User: How does a small helical binder grip a site where hydrophobic side chains on strands lie among polar and charged groups? The target is large ribosomal subunit protein bL21, and the binder has 72 residues.

Target: MHKMYAIIVTGGKQYKVEAGKSIFVEKLDVKAGDKVTFDKVVFVGGDDVKIGQPYVDGASVEATVEKQGKDKKVVTFKYKPKKHTHTKQGHRQPYTKLTVDKINA

Starting binder: SLDEAIEQLAQILRILLEEGEPSPNFIRVLRQIAEMLEKLLKKGEDPERIRRIAEEALREARIFIERMEAAQ

Computed backbone of the complex, before any changes:
């Protein structure tokens, strides 16, 4: 269980990443197929560990944009819809789906 | 800033604990981050929100570490 992983910051949020896996981040202004490099790496884990102060010098994460999309908000259980005709209203949160290609550390 | 460093370490702890890997190396890493976080909390007057976030992360880390060491 020594596969390298990293924690990156983008859009003010932190994400754990591993090569070959996908993540959903705050929407970026990119197109499907674009290459993205994240240089705000706060942590690298695996066999060896690097902790950023605030970022790990020389570390980066390369990813490929898979798609843009929106999440659907879940209606809370407190407002169980009755049999009335209700229009479901949720604020979809825009996201960018990325496939992590590699972690440089 | 000190507040940003505290939040960063606390968030790192929480992310790692979500997918915990019970190995001696992982436990050592958790201890290292927890110790860094505790030291930062002693240095300053943190906003209540930041302190609460950090203390919760530390509590979760201690519970995880204790469980793993008890199982060895």
């Amino acid at each position: 269980m020594h596969k390298m992983y990293a924690i990156i910051v983008t859009g003010g949020k932190q994400y754990k990443v591993e090569a070959g896996k996908s993540i959903f981040v705050e929407k970026l202004d990119v197109k499907a197929g674009d290459k993205v490099t994240f240089d705000k790496v706060v942590f690298v884990g695996g066999d060896d560990v690097k902790i950023g102060q605030p970022y790990v010098d020389g570390a980066s994460v390369e990813a490929t944009v898979e798609k843009q999309g929106k999440d659907k908000k879940v209606v809370t259980f407190k407002y169980k819809p009755k049999k009335h005709t209700h229009t479901k209203q949720g604020h979809r949160q825009p996201y960018t789906k990325l496939t992590v290609d590699k972690i440089n550390a | 800033s000190l507040d940003e460093a505290i939040e960063q370490l606390a968030q790192i702890l929480r992310i790692l604990l979500e997918e915990g890997e019970p190995s001696p190396n992982f436990i050592r890493v958790l201890r290292q981050i927890a110790e860094m976080l505790e030291k930062l909390l002693k240095k300053g007057e943190d906003p209540e929100r930041i302190r609460r976030i950090a203390e919760e992360a530390l509590r979760e880390a201690r519970i995880f570490i204790e469980r793993m060491e008890a199982a060895q």

Reply: It has to cover the nonpolar surface while leaving nearby polar groups with partners. Its first two helices face the target's Y5, I7, V42, F43 and I51. All structures and binding effects here come from computation, not measurement. Each design is compared with the baseline, the best so far, and every replacement is in the binder.

User: What do E4I, P22S and N25R do together? E4 and P22 have no steady target contact, while N25, on helix 2, hydrogen bonds to the target's G46 backbone.

Reply: Computed binding goes down. R25 bonds to the target's D47 backbone instead, and I4 and S22 find no lasting partner. Losing the loop proline could add flexibility, but the contacts don't explain the decline.

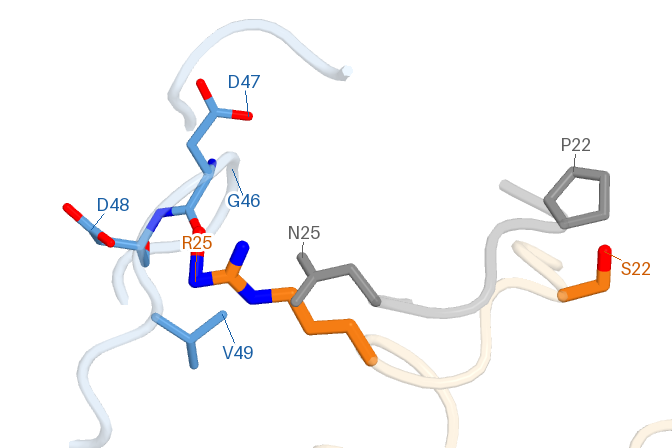
N25R and P22S with target G46, D47, D48 and V49; close-ups show old side chains gray, new ones orange and target residues blue. Here and below, any dashes link polar atoms that lie close in one sampled model; the discussion ignores those that don't recur across predictions.

User: How about I12W, I15W, E19D and Q32L? On helix 1, I12 rests against target V42 and F43, I15 meets target I7 and Q14, and E19 forms a salt bridge with target K16. Q32, on helix 2, grazes target I51.

Reply: The set is predicted to impair binding severely, and no reliable pose emerges. The tryptophans may crowd the interface, and the shorter aspartate may struggle to reach the lysine.

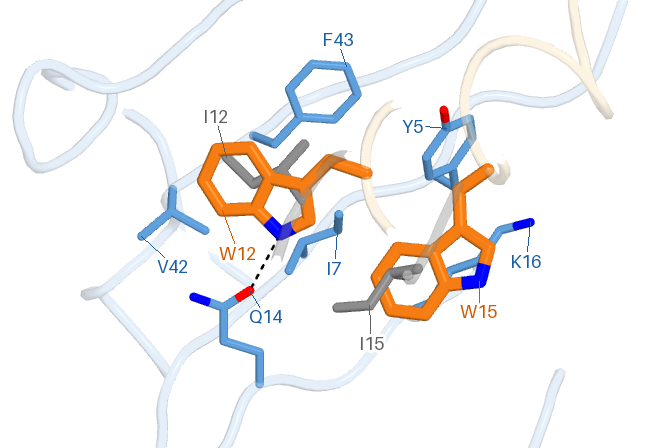
I12W and I15W with target Y5, I7, Q14, K16, V42 and F43.

User: And I15M, N25R and L40N? I15 touches target I7 and Q14, N25 bonds to target G46, and L40 has no regular partner on the target.

Reply: Predicted affinity is lower, and the binder's placement is uncertain. Asparagine suits helices less well than leucine, so L40N might weaken helix 2, though the three effects can't be separated.

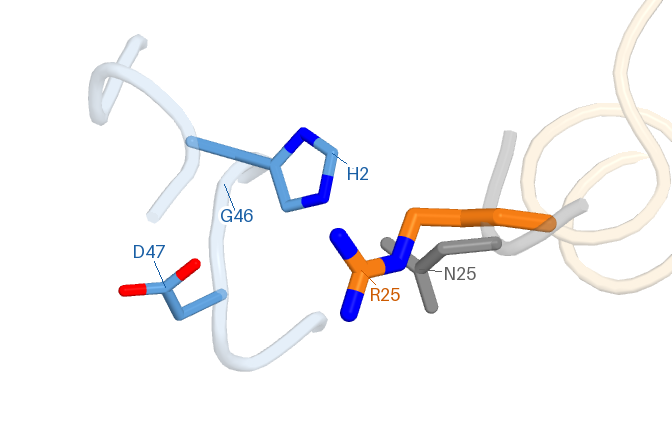
N25R with target H2, G46 and D47.

User: Consider I15Q, L16V, Q32F and M36F. I15 covers target I7 and Q14, and L16 meets target Y5 and F43. Target I51 lies against M36 and just brushes Q32.

Reply: This is computed to be highly unfavorable, with no dependable binding geometry. Helix 1 probably loses nonpolar coverage, while the new rings on helix 2 may compete for space.

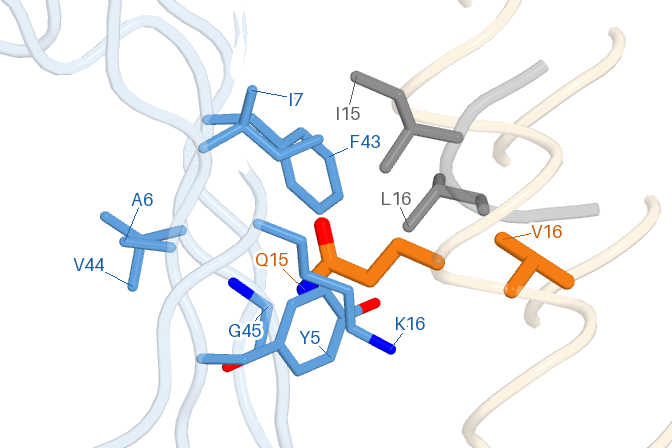
L16V and I15Q, laid onto the baseline pose, with target Y5, A6, I7, K16, F43, V44 and G45.

User: What about I33F alone? I33, on helix 2, leans on target F43.

Reply: Computed binding drops sharply, and the complex can't be modelled with confidence. Both side chains are hydrophobic, so shape is the likely issue: a rigid ring may not fit where isoleucine does.

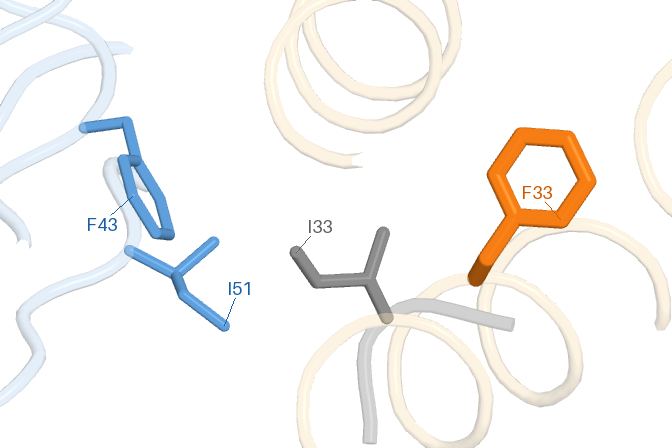
I33F, laid onto the baseline pose, with target F43 and I51.

User: Take I12F, E19W, V29Y and M36Q. Their old partners on the target are V42 and F43 for I12, K16 for E19, F43 and V49 for V29, and I51 for M36.

Reply: These are predicted to diminish binding greatly, leaving no trustworthy pose. E19W removes the charge needed for the salt bridge, and the added rings may overfill the space around target F43.

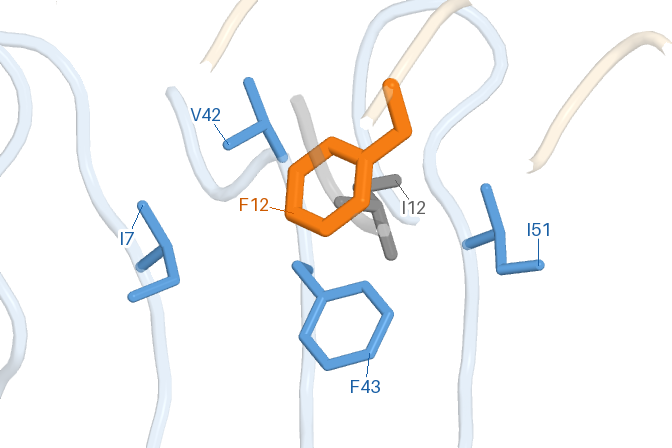
I12F with target I7, V42, F43 and I51.

User: What happens with Q8N, I15M and L16F? Q8 touches target V42 and P54 and bonds to the P54 backbone. I15 sits on target I7 and Q14, and L16 on target Y5 and F43.

Reply: The combination is predicted to improve binding and becomes the baseline. N8 keeps target V42 and the P54 bond, adding a hydrogen bond with target Q14 that involves backbone. M15 keeps its partners, and F16 now spans target Y5, I7 and F43. Binder E4 and A5 also reach target P54, with A5 meeting Q53 too. Helix 1 seems to seat more closely, though no replacement earns sole credit.

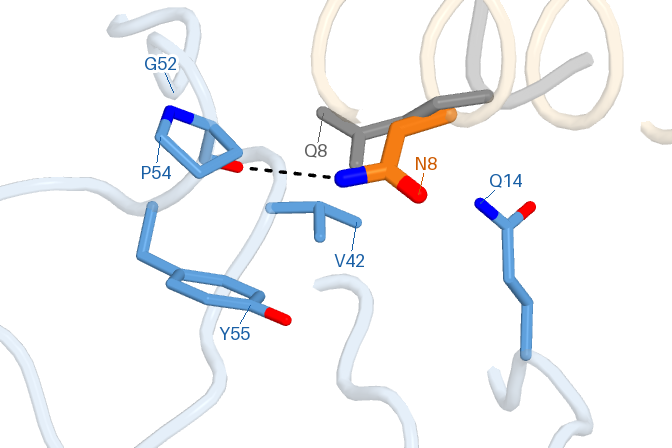
Q8N with target Q14, V42, G52, P54 and Y55.

User: How does F16D fare? F16 lies across target Y5, I7 and F43.

Reply: Predicted affinity is far lower, with no convincing pose. Aspartate is too short to cover that patch, and burying its charge against nonpolar groups would probably be costly.

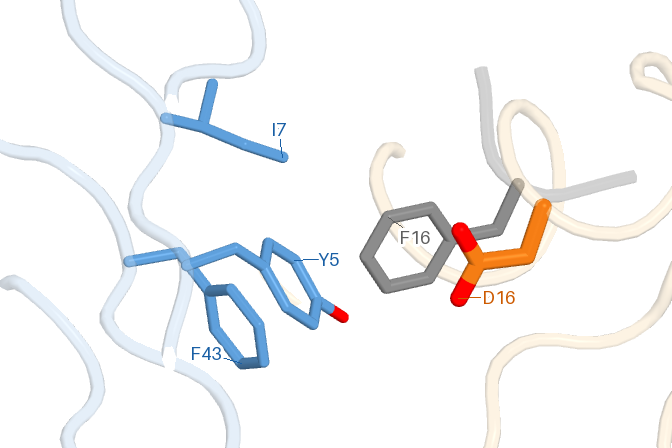
F16D with target Y5, I7 and F43.

User: And D46M? Binder D46 sits in a loop, with no consistent target contact.

Reply: It is computed to be favorable, so M46 joins the baseline. The methionine makes no steady contact either, and the interface offers no explanation for the gain.

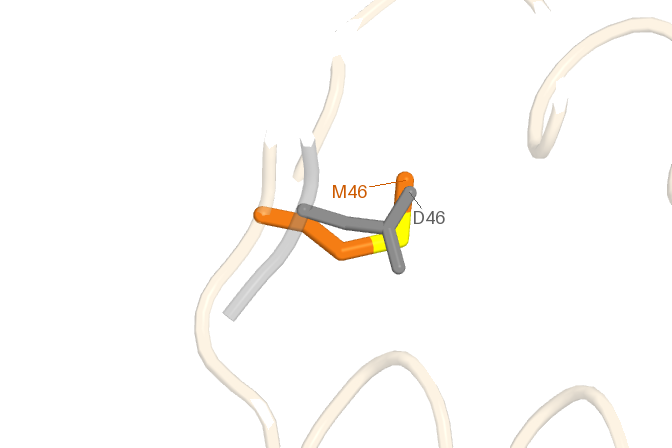
D46M, with no target residue close enough to be drawn.

User: What of N25R, Q32M, M36I and I50L? In this baseline N25 rests on target H2, Q32 skims target V49 and I51, and M36 meets target I51 and Q53. I50, on helix 3, has no steady target contact.

Reply: Computed binding goes up, and all four carry forward. R25 keeps target H2 and bonds to the backbone of target G46 and D47. M32 settles against target I51, I36 retains I51 and Q53, and L50 stays off the interface. Meanwhile binder L9, I12 and V29 lose their packing with target I51, F43 and V49, respectively.

Arginine's reach toward loop carbonyls and methionine's nonpolar surface plausibly outweigh those losses. N25R also appears in two designs with lower predicted affinity, so its own contribution is unclear.

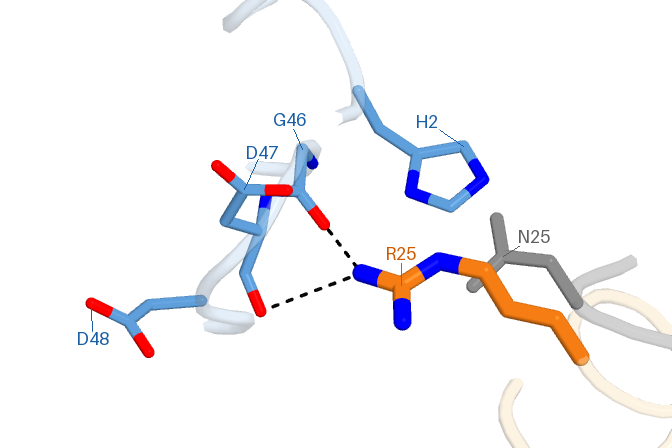
N25R with target H2, G46, D47 and D48.

User: Suppose we take M15L, F16L, R25N and M32R. On the target, M15 contacts I7 and Q14, F16 covers Y5, I7 and F43, R25 holds H2, G46 and D47, and M32 meets I51.

Reply: Together they are predicted to diminish binding substantially. L15 loses target Q14, L16 only grazes target Y5 and F43, and N25 brushes target H2 without the backbone bonds. R32 still lies against target I51. Binder I12 and I33 pick up target F43 and I51, respectively, apparently too little to offset the shorter side chains.

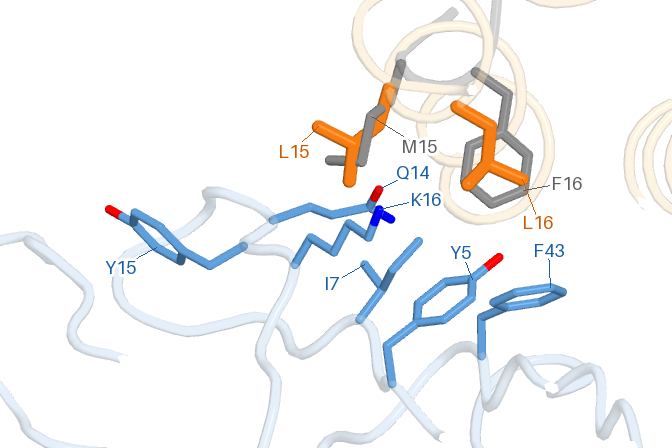
F16L and M15L with target Y5, I7, Q14, Y15, K16 and F43.

User: What about N8W, Q11Y and R25Q? N8 touches target V42 and bonds with target Q14 and P54. Q11 rests on target Q14, and R25 engages target H2, G46 and D47.

Reply: The change is computed to be strongly unfavorable, and the binding mode is unresolved. Tryptophan probably can't occupy asparagine's compact polar niche, and glutamine lacks arginine's reach and charge.

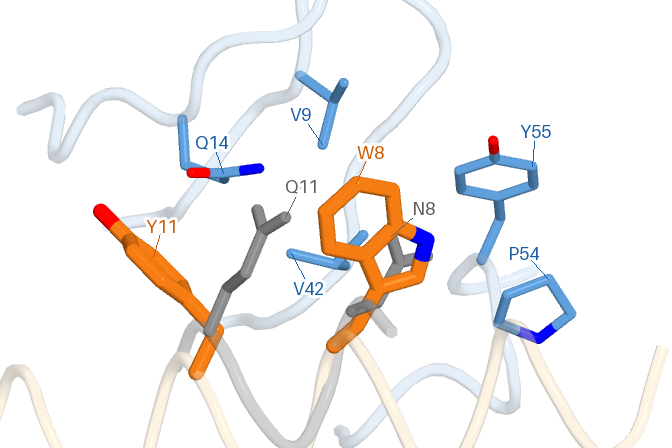
N8W and Q11Y with target V9, Q14, V42, P54 and Y55.

User: How do E4F, N8V and L9R compare? E4 touches target P54 and bonds to target Y55, N8 engages target Q14, V42 and P54, and L9 skims target I51 and G52.

Reply: Computed binding falls steeply. F4 lies against target P54 and Y55 without the hydrogen bond, V8 keeps only target V42, and R9 bonds to the target's G52 backbone. Binder A5 loses target Q53 and P54, and binder I36 loses Q53. Trading these polar contacts for nonpolar ones may unseat the start of helix 1, as might the arginine.

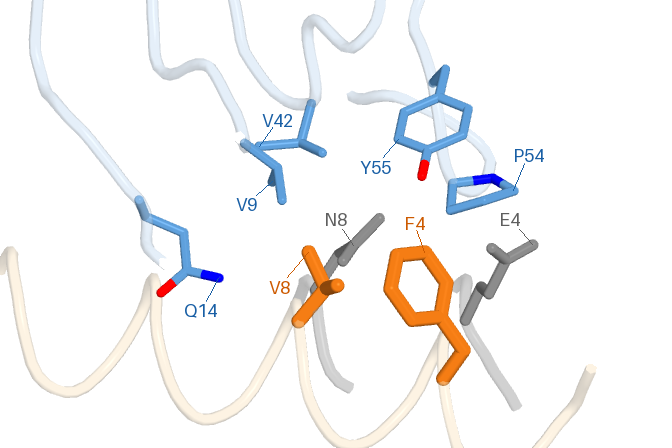
N8V and E4F with target V9, Q14, V42, P54 and Y55.

User: And I12T? I12 sits against target I7 and V42 and shares a hydrogen bond involving backbone with target Q14.

Reply: Predicted affinity is essentially unchanged, and the baseline keeps I12. T12 gives up the nonpolar packing but retains that bond and adds another to target Q14. The new polar contact may compensate for the lost surface.

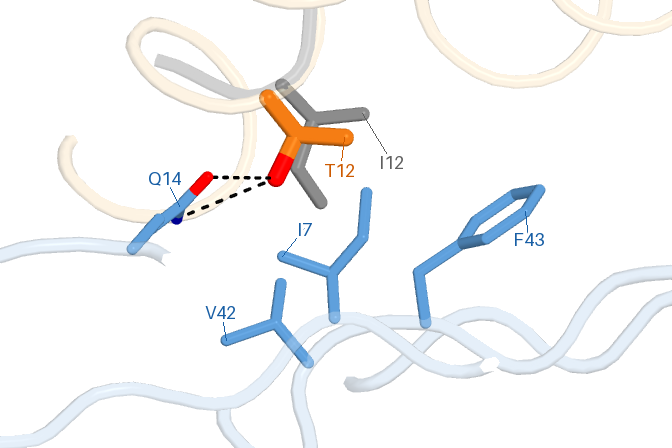
I12T with target I7, Q14, V42 and F43.

User: Consider A5V, F16V, E19Y and R25Q. On the target, A5 meets Q53 and P54, F16 spans Y5, I7 and F43, E19 pairs with K16, and R25 holds H2, G46 and D47.

Reply: This design is predicted to impair binding heavily and has no well-defined pose. It removes the ring at 16 and the charges at 19 and 25, so several anchors probably weaken at once.

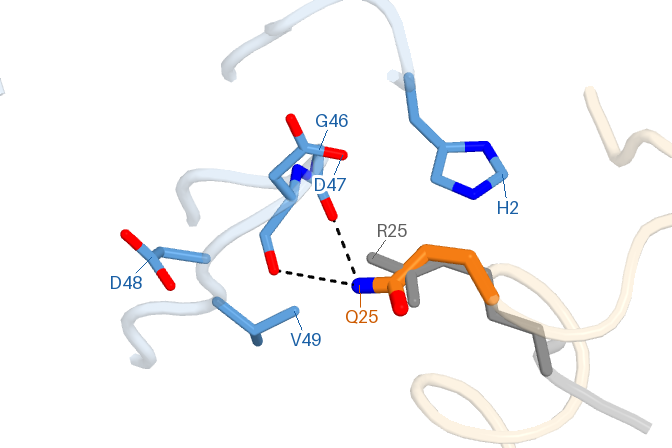
R25Q with target H2, G46, D47, D48 and V49.

User: What does F16M do to the spot where F16 covers target Y5, I7 and F43?

Reply: Computed binding goes down. M16 holds no steady contact, although binder I33 gains target I51. A flexible chain seems a poor substitute for a broad, flat ring here.

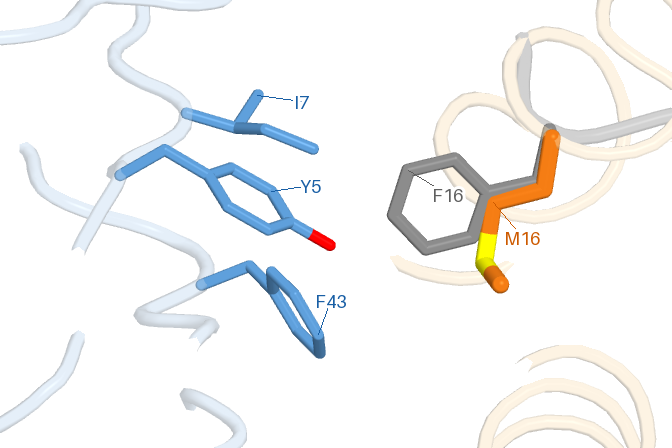
F16M with target Y5, I7 and F43.

User: And F16L alone, at the position facing target Y5, I7 and F43?

Reply: Predicted affinity is lower. L16 just brushes target Y5, while binder I12 gains target F43 and binder R25 bonds to target H2. Like methionine, leucine is nonpolar but apparently can't span the patch.

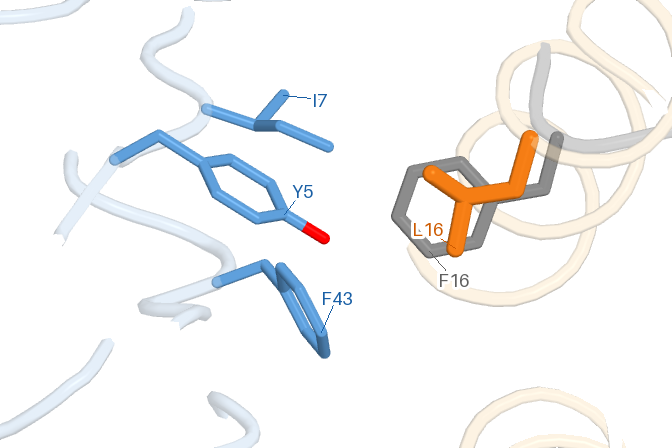
F16L with target Y5, I7 and F43.

User: How about A5L? A5 nestles against target Q53 and P54.

Reply: It is computed to be unfavorable. L5 keeps both partners, but binder I36 loses target Q53. The extra bulk may nudge that target loop away from helix 2.

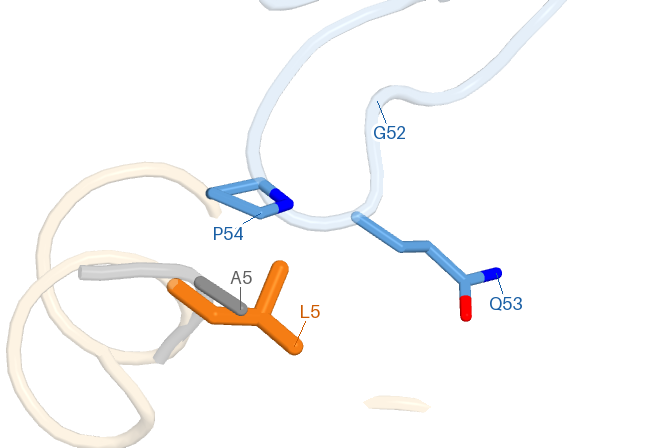
A5L with target Q53, P54 and G52.

User: Which design comes out best overall?

Reply: The one carrying Q8N, I15M, L16F, N25R, Q32M, M36I, D46M and I50L. Its predicted binding is far stronger than the starting binder's, and its interface is modelled with confidence.

Final binder: SLDEAIENLAQILRMFLEEGEPSPRFIRVLRMIAEILEKLLKKGEMPERLRRIAEEALREARIFIERMEAAQ

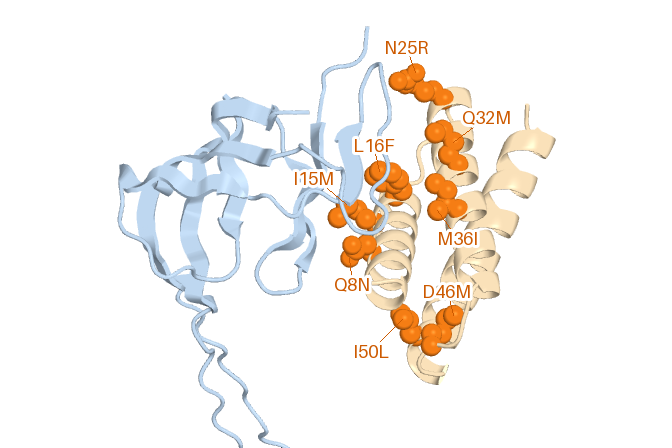
The final complex, with the target pale blue, the binder pale orange and side chains that differ from the start as orange spheres.

User: What does this target want from a binder?

Reply: The predictions favor a well-fitted hydrophobic center with polar edges. Single replacements support phenylalanine at binder 16 over target Y5, I7 and F43, isoleucine at 33 against target F43, and a small alanine at 5 beside target Q53 and P54. Position 12 accepts isoleucine or threonine. Methionine at 46 is favored too, for reasons the contacts don't reveal.

Other preferences are less certain because they rest on combined changes. They include nonpolar M15 on target I7 and Q14, V29 on target F43, and M32 and I36 on target I51. At the edges, compact N8 bonds with target Q14 and P54, E4 with target Y55, and long R25 with the target's G46 and D47 backbone, while acidic E19 pairs with target K16.

The predictions argue against a charged or non-aromatic residue at 16, a ring at 33 and extra bulk at 5. More tentatively, they discourage large aromatics at 8, 12 and 15, and giving up the polar contacts at the edges.